# Tuning a nanobody against ribosome modulation factor

The target is ribosome modulation factor: MARDIKLGWDVESLNKAYRQGYMAAVMGMARERCPYRGEVVVAAWEAGWEDGEQALRQDAPGLSDRIA

The starting binder is a 126-residue nanobody: EVQLVESGGGVVQPGGSLRLSCAASGFTLSNAVMYWYRQAAGIERELIASIFSGGLIIYVDSVKGRFTISRDNSENTMYLQMNSLRAEDTGLYYCARLAPILPGGNLLNPDWKLYWGQGTLVTVSS

Co-folded model of the target and the binder:
Amino acid sequence: MARDIKLGWDVESLNKAYRQGYMAAVMGMARERCPYRGEVVVAAWEAGWEDGEQALRQDAPGLSDRIA
Amino acid sequence: EVQLVESGGGVVQPGGSLRLSCAASGFTLSNAVMYWYRQAAGIERELIASIFSGGLIIYVDSVKGRFTISRDNSENTMYLQMNSLRAEDTGLYYCARLAPILPGGNLLNPDWKLYWGQGTLVTVSS
């Protein structure tokens, strides 16, 4: 099972960038303020940002877990 | 509640094809980050493909060109088309969804949870 361990393509790196983008949108950060460089990790961050922004527009029932 | 159900696994010869399905309920699949993982016996699960809400798709190199993710939003179902299967593709295949959980409404420190299906077995054997 050879893996490329240095390119930021592993599951934890993509999940981290996605989560950070989601939280950036929730906190009101502009999409253009992505802190990453590198096309794949930027794309994951931007996807998270779009999902966070969509959650805010839907009156954020997904931002509050009242009883889950 | 979030539920994921995989199907479409089976026994196939090398070079063959299978199409896996991941039926989702409790959320809108097109608005979520979805993953396909696989797990061979005795090995940890490995990510093989991702689809993001905006339609970005990422494959690991070992499946690129052979596997294709797609979605049917009207059925709330994600698919994995697997072509040119090899013995090393044998394993249990899972779909997964990453979601934020905000206990007590804390926007600054959510719990992030991967939801998993129960898996569907793919066996590639001669």
């Amino acid at each position: 099972m050879a893996r490329d361990i240095k390119l930021g393509w592993d599951v934890e790196s993509l999940n981290k960038a996605y989560r950070q983008g989601y939280m950036a949108a929730v906190m009101g950060m502009a999409r253009e303020r992505c802190p990453y460089r590198g096309e794949v990790v930027v794309a994951a961050w931007e996807a998270g940002w779009e999902d966070g922004e969509q959650a805010l527009r839907q009156d954020a029932p997904g931002l509050s877990d009242r009883i889950a | 509640e979030v539920q994921l159900v995989e199907s479409g696994g089976g026994v196939v010869q090398p070079g063959g094809s299978l199409r896996l399905s991941c039926a989702a309920s409790g959320f809108t699949l097109s608005n979520a980050v979805m993953y396909w993982y696989r797990q061979a016996a005795g090995i940890e699960r490995e990510l093989i493909a991702s689809i993001f809400s905006g339609g970005l798709i990422i494959y690991v190199d070992s499946v690129k060109g052979r596997f294709t993710i797609s979605r049917d939003n009207s059925e709330n179902t994600m698919y994995l088309q697997m072509n040119s299967l090899r013995a090393e593709d044998t394993g249990l295949y899972y779909c997964a969804r990453l979601a934020p959980i905000l206990p007590g409404g804390n926007l600054l420190n959510p719990d992030w949870k991967l939801y998993w299906g129960q898996g569907t077995l793919v066996t590639v054997s001669s």

The site is mostly helical, with target residues drawn from V11 to M27 and from V40 to D51, plus S64, D65 and R66 farther along. It mixes hydrophobic and aromatic side chains with polar and charged ones. Numbering runs sequentially along each chain, without an antibody scheme, and CDR1 to CDR3 are the nanobody's binding loops.

Every structure and binding effect here comes from a prediction model, not a laboratory test. Each trial mutates the best design so far, the incumbent, and only an improvement replaces it.

Trial 1. L102->Y and L114->V alter CDR3. The starting design cannot be placed reliably on the target, so neither leucine has known contacts. The variant shows essentially unchanged predicted binding. Its placement is also uncertain, leaving no contacts to interpret.

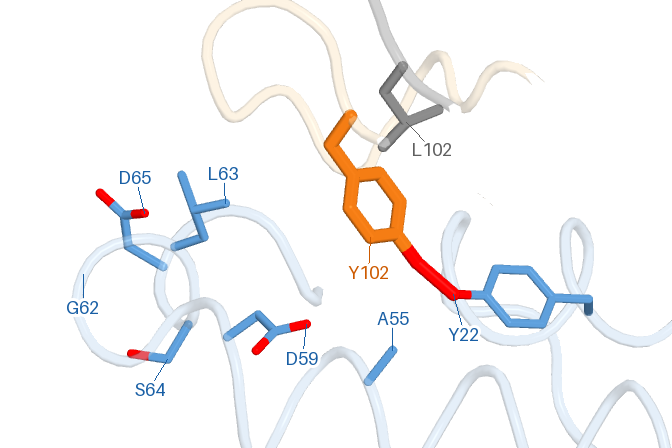
L102->Y, with the old side chain in gray, the new one in orange and target residues, including Y22, A55 and L63, in blue. Dashes in these pictures mark polar contacts in a single prediction; a bond that most other predictions lack is treated as absent in the text.

Trial 2. F52->Y adds a hydroxyl in CDR2, and L102->Y again puts a ring in CDR3. Predicted binding after these mutations is about the same. The model still settles on no clear arrangement.

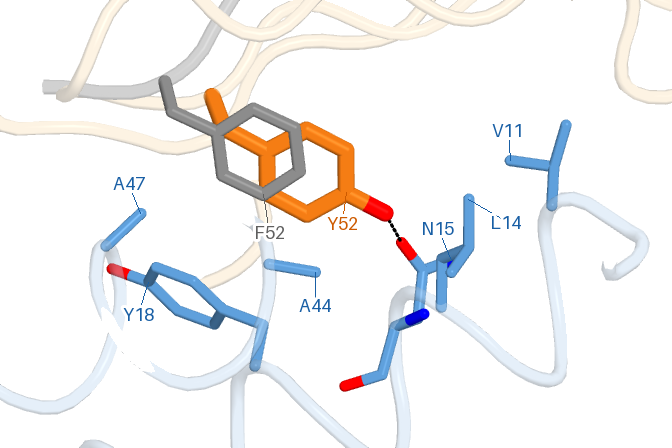
F52->Y with target residues including L14, N15 and Y18.

Trial 3. L102->Y now comes with W112->F, which shrinks a CDR3 aromatic. What the pair produces is practically unaltered computed binding. The pose stays unresolved, and the starting design remains the incumbent.

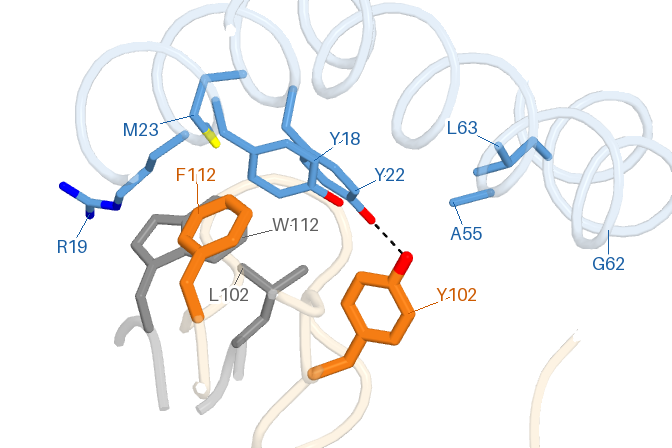
W112->F and L102->Y with target residues including Y18, R19, Y22 and M23.

Trial 4. G54->N and I58->V change two CDR2 residues whose contacts are likewise unknown. For this binder, the pair helps predicted binding, and both mutations carry forward. A credible pose emerges, in which N54 hydrogen-bonds to the backbone of target A43 and rests against A47, while V58 meets target V11 and L14. The added hydrogen bond may help anchor the loop, though the two mutations' effects cannot be separated.

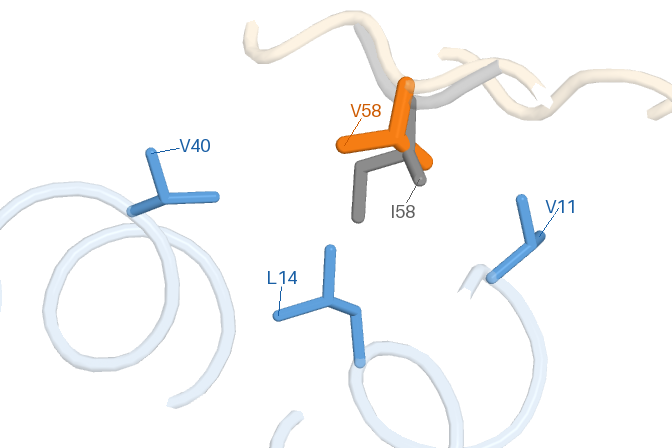
I58->V near target V11, L14 and V40, with the old binder laid onto the new pose.

Trial 5. F52->I replaces a ring that lies against target L14, N15, Y18 and A44. By the model's reckoning, the variant is a weaker binder than the incumbent. It no longer has a dependable pose. Isoleucine is hydrophobic too, so the ring's broad, flat shape is probably what this patch needs.

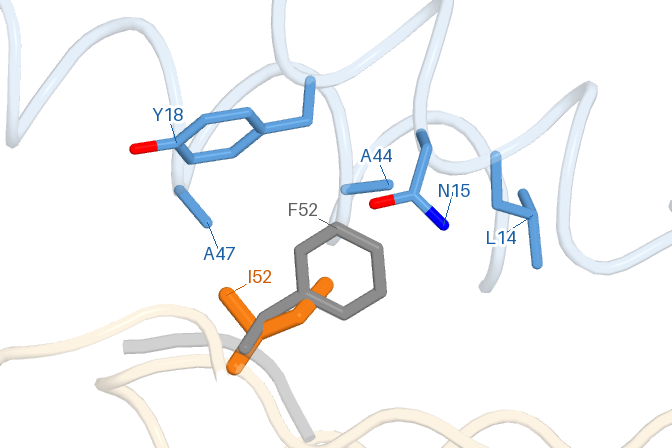
F52->I near target L14, N15, Y18, A44 and A47, with the variant laid onto the earlier design's pose.

Trial 6. In CDR2, N54->P replaces the hydrogen-bond partner of target A43, and Y59->V replaces a tyrosine that only grazes target V11. Together they greatly weaken modelled binding. The pose becomes uncertain. Proline cannot donate the hydrogen bond and may distort the loop, although Y59->V could share the blame.

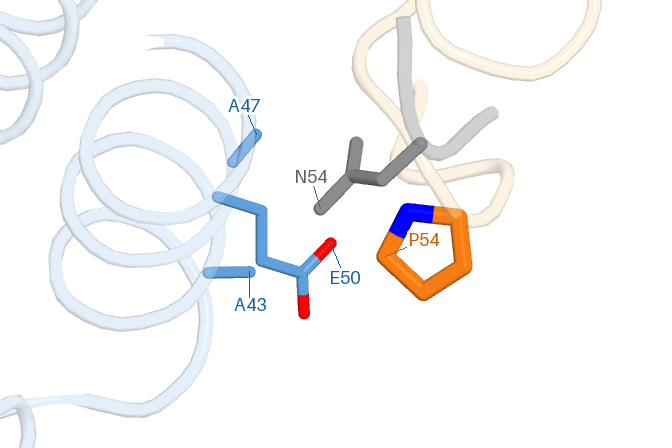
N54->P with target A43, A47 and E50.

Trial 7. V33->L and Y35->N alter CDR1, where V33 touches target Y18 and Y35 both leans on and hydrogen-bonds to target N15. The variant shows far better predicted binding and becomes the incumbent. L33 reaches both target N15 and Y18, while the smaller N35 keeps the hydrogen bond. Binder L47 gains target E12, though binder F52 and L98 lose target N15 and Y18, respectively. Enlarging one side chain while shrinking its neighbor plausibly improves the fit against the helix.

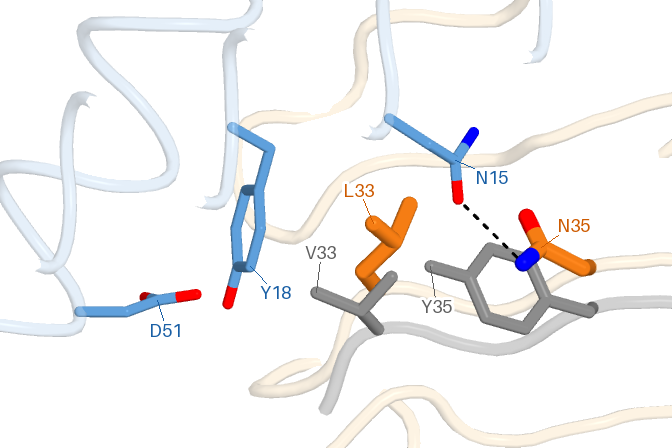
V33->L and Y35->N with target N15, Y18 and D51.

Trial 8. N31->R changes a CDR1 residue that brushes target D51, and V58->Y enlarges the valine lying on target V11 and L14. Computed binding after these mutations is weaker. R31 only skims the target, while Y58 meets target L7, W9 and V40 in a shifted pose. Despite new contacts elsewhere, binder L33 leaves target N15 and Y18, and binder N35 loses its hydrogen bond. Tyrosine may be too bulky for the valine's place.

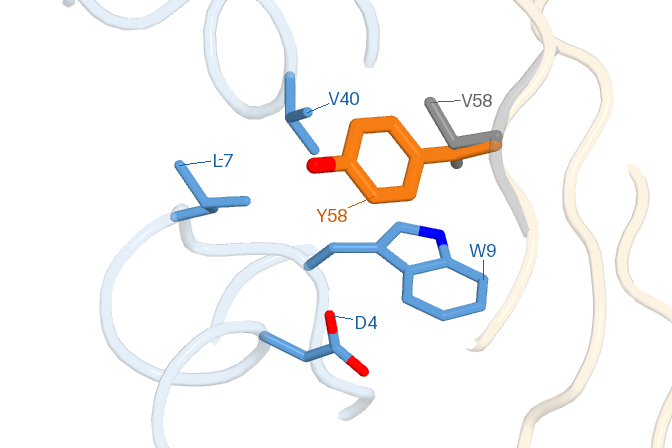
V58->Y near target D4, L7, W9 and V40, with the old binder laid onto the new pose.

Trial 9. F52->V removes the ring that now contacts target L14, Y18, A44 and A47. What this produces is much weaker predicted binding. The binder shifts, and V52 reaches only target A47. As with isoleucine, a branched aliphatic side chain seems unable to cover the ring's footprint.

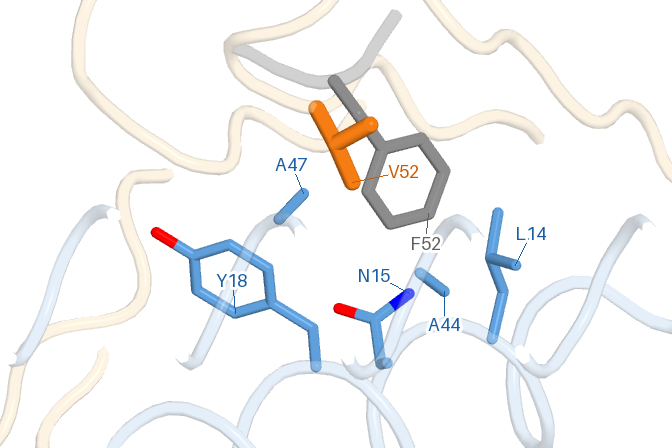
F52->V with target L14, N15, Y18, A44 and A47.

Trial 10. P100->V replaces a CDR3 proline that sits against target Y22. For this binder, the mutation helps modelled binding, and it is kept. V100 still touches Y22, but the pose adjusts so that binder L98 meets target Y18 and binder W112 meets target M23. Releasing proline's backbone constraint may let the loop settle more comfortably.

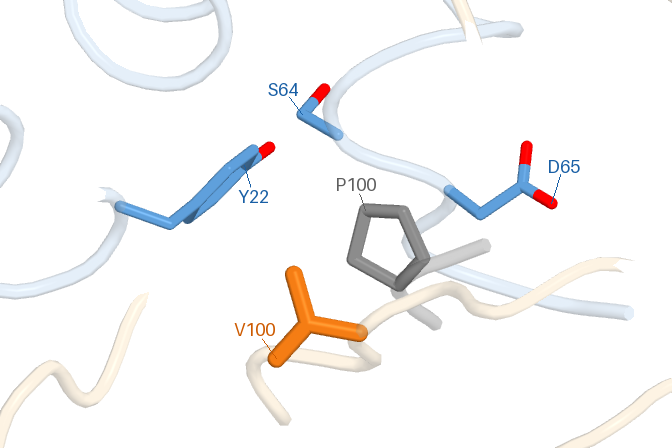
P100->V with target Y22, S64 and D65.

Trial 11. L33->A trims the leucine spanning target N15 and Y18. By the model's reckoning, the variant is a far weaker binder than the incumbent. A33 retains only Y18, binder N35 loses its hydrogen bond to target N15, and binder F52 trades target A47 for N15. Leucine's bulk probably supports the neighboring polar contact as well as filling space.

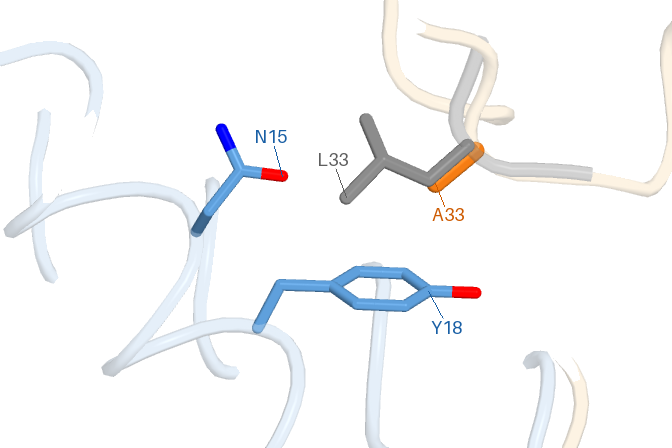
L33->A with target N15 and Y18.

Trial 12. L107->V and P110->M alter CDR3, where L107 touches target V26 and M27 and P110 touches target M23. The pair leaves predicted binding about where it was. In a shifted pose, V107 keeps only target V26, M110 spans target Y22 and M23, and binder W112 loses M23. Gains may offset losses, or this hydrophobic patch may simply be tolerant.

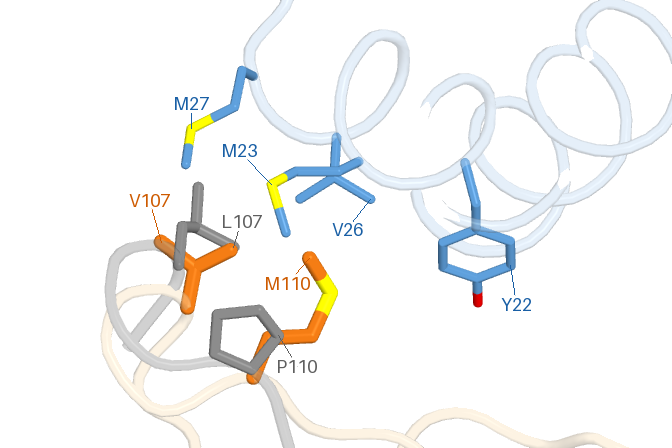
L107->V and P110->M with target Y22, M23, V26 and M27.

Trial 13. Y59->I changes the tyrosine at the fringe of target V11, and R97->Y changes a CDR3 arginine with no consistent target contact. The variant shows poorer computed binding. Neither new residue engages the target any further, although the pose moves and binder L107 picks up target L56. The contacts do not explain the decline.

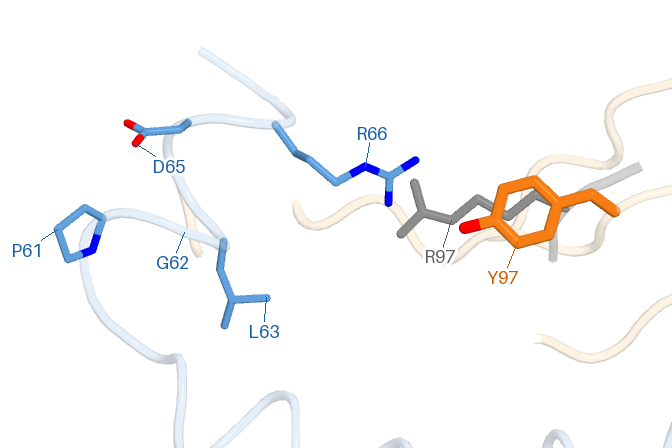
R97->Y with target residues including L63, D65 and R66.

Trial 14. R97->L replaces the same arginine, and V100->F enlarges the valine on target Y22. Predicted binding after these mutations is roughly the same. L97 has no lasting target contact, while F100 reaches target Y22 and M23. As the binder shifts, its L98, L107 and W112 lose target Y18, V26 and M23, respectively. The ring appears to redistribute contacts without net benefit.

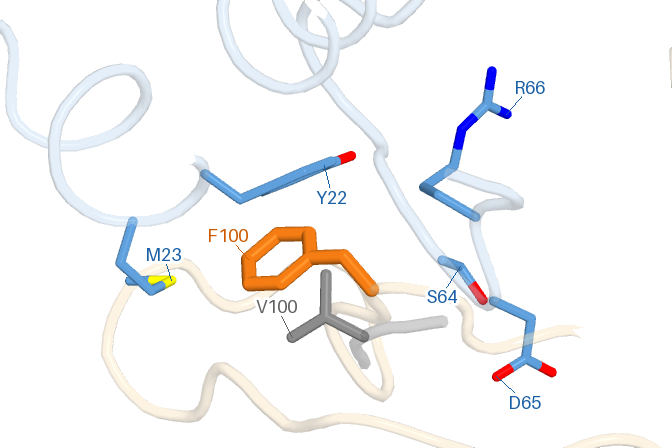
V100->F with target residues including Y22, M23 and D65.

Trial 15. V100->K puts a long, charged side chain in place of the valine on target Y22. What this produces is nearly unaltered modelled binding. K100 touches target Y22 and M23 in a shifted pose, while binder L107 gains target A55 and binder P110 loses M23. With valine, phenylalanine and lysine all tolerated, the earlier gain here probably owes more to removing proline than to adding valine.

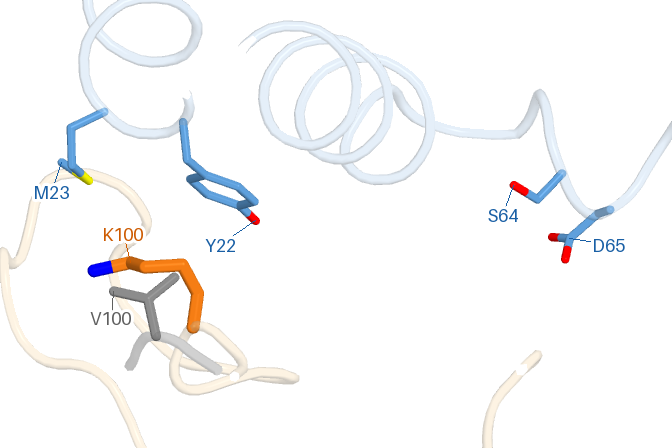
V100->K with target Y22, M23, S64 and D65.

Trial 16. L33->V shortens the leucine on target N15 and Y18, and W112->D replaces a tryptophan spread across target Y18, R19, Y22 and M23. For this binder, the pair is predicted to be about neutral. V33 keeps only Y18, and D112 makes no stable contact. The pose changes, shedding some other contacts, but binder L98 meets target N15, binder P103 meets target M23, and the backbone of binder A99 hydrogen-bonds to target R19. These new CDR3 contacts may compensate for the losses.

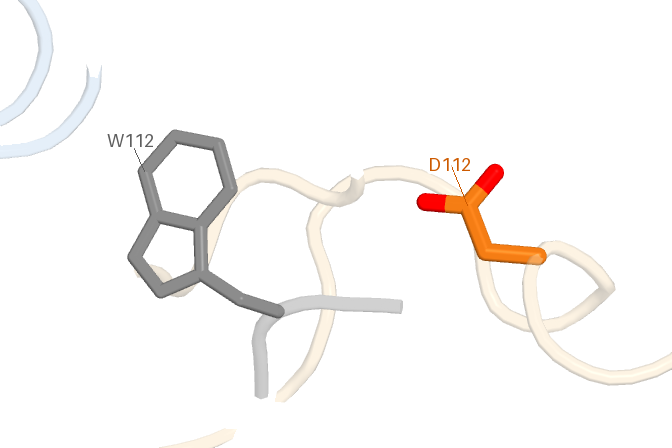
W112->D, with the old binder laid onto the new pose and no target residue close enough to draw.

Trial 17. L33->V again shortens the leucine on target N15 and Y18, now alongside N31->V at the edge of target D51. By the model's reckoning, this variant binds more weakly than the incumbent. V31 remains peripheral, V33 touches only target Y18, and binder F52 trades target A47 for N15. Binder N35 loses its hydrogen bond, as in trial 11 but not trial 16, which may explain why the two L33->V variants fare differently.

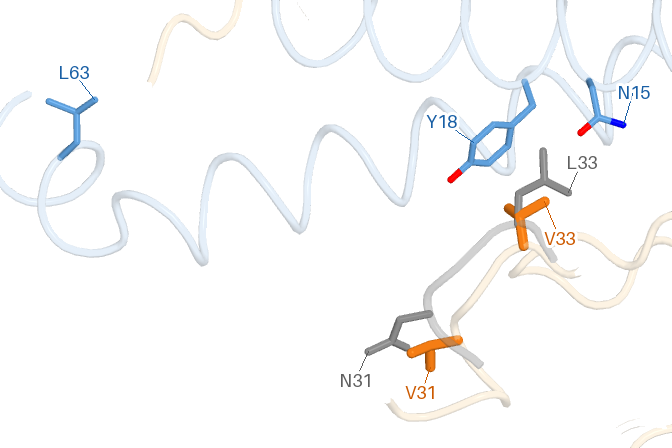
L33->V and N31->V with target N15, Y18 and L63.

Trial 18. F52->Y adds a hydroxyl to the ring on target L14, Y18, A44 and A47. It leaves predicted binding essentially unchanged, so the incumbent stays. Y52 keeps those contacts and adds hydrogen bonds to target N15 and to the backbone of L14 and N15. The ring seems to be what matters, and the new bonds may only repay the cost of removing the hydroxyl from water.

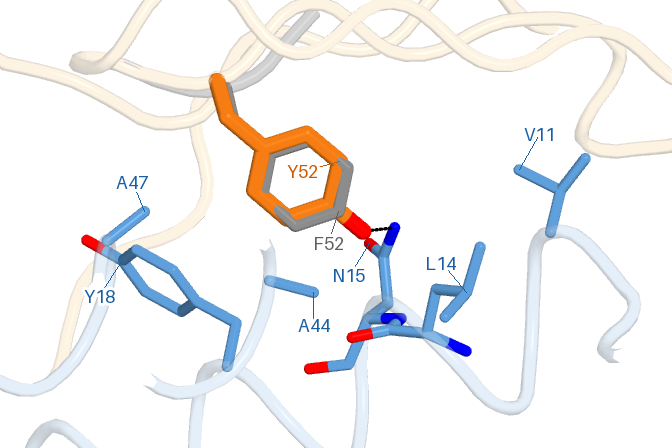
F52->Y with target V11, L14, N15, Y18, A44 and A47.

The best design overall comes from trial 10. It carries V33->L, Y35->N, G54->N, I58->V and P100->V, has a confidently modelled interface, and is predicted to bind far better than the start.

Its sequence is: EVQLVESGGGVVQPGGSLRLSCAASGFTLSNALMNWYRQAAGIERELIASIFSNGLIVYVDSVKGRFTISRDNSENTMYLQMNSLRAEDTGLYYCARLAVILPGGNLLNPDWKLYWGQGTLVTVSS

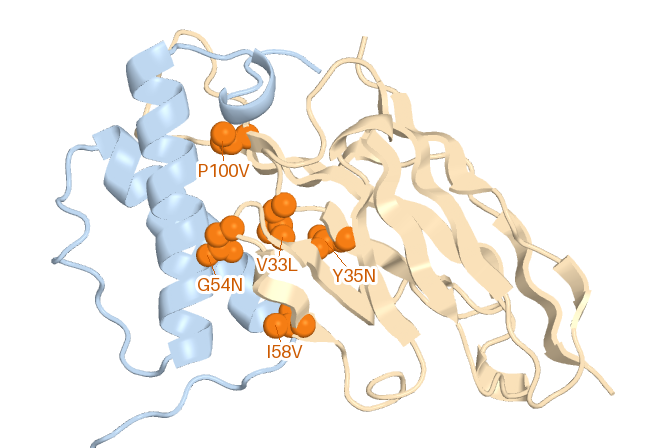
The final complex, with the target in pale blue, the binder in pale orange and side chains that differ from the start as orange spheres.

What does this target want from a binder? The predictions favor a close fit around target L14, N15 and Y18. On the binder, that means an aromatic ring at 52, leucine at 33 and a compact hydrogen-bond partner, asparagine, at 35. They also favor the pairing of binder N54, which bonds to the backbone of target A43, with a small hydrophobic residue at 58. Binder S50 and S53 add hydrogen bonds to target N15 and D51, though neither is tested. CDR3 covers target Y18 through M27 with mostly hydrophobic side chains and is more forgiving, with several alternatives preferred to proline at 100.

The predictions argue against losing the ring at binder position 52 or cutting 33 down to alanine. Proline at 54, tyrosine at 58 and replacing Y59 also look risky, although each is tested only alongside another mutation. Finally, they favor preserving the hydrogen bond from binder N35 to target N15, since every variant seen to lose it is predicted to bind more weakly.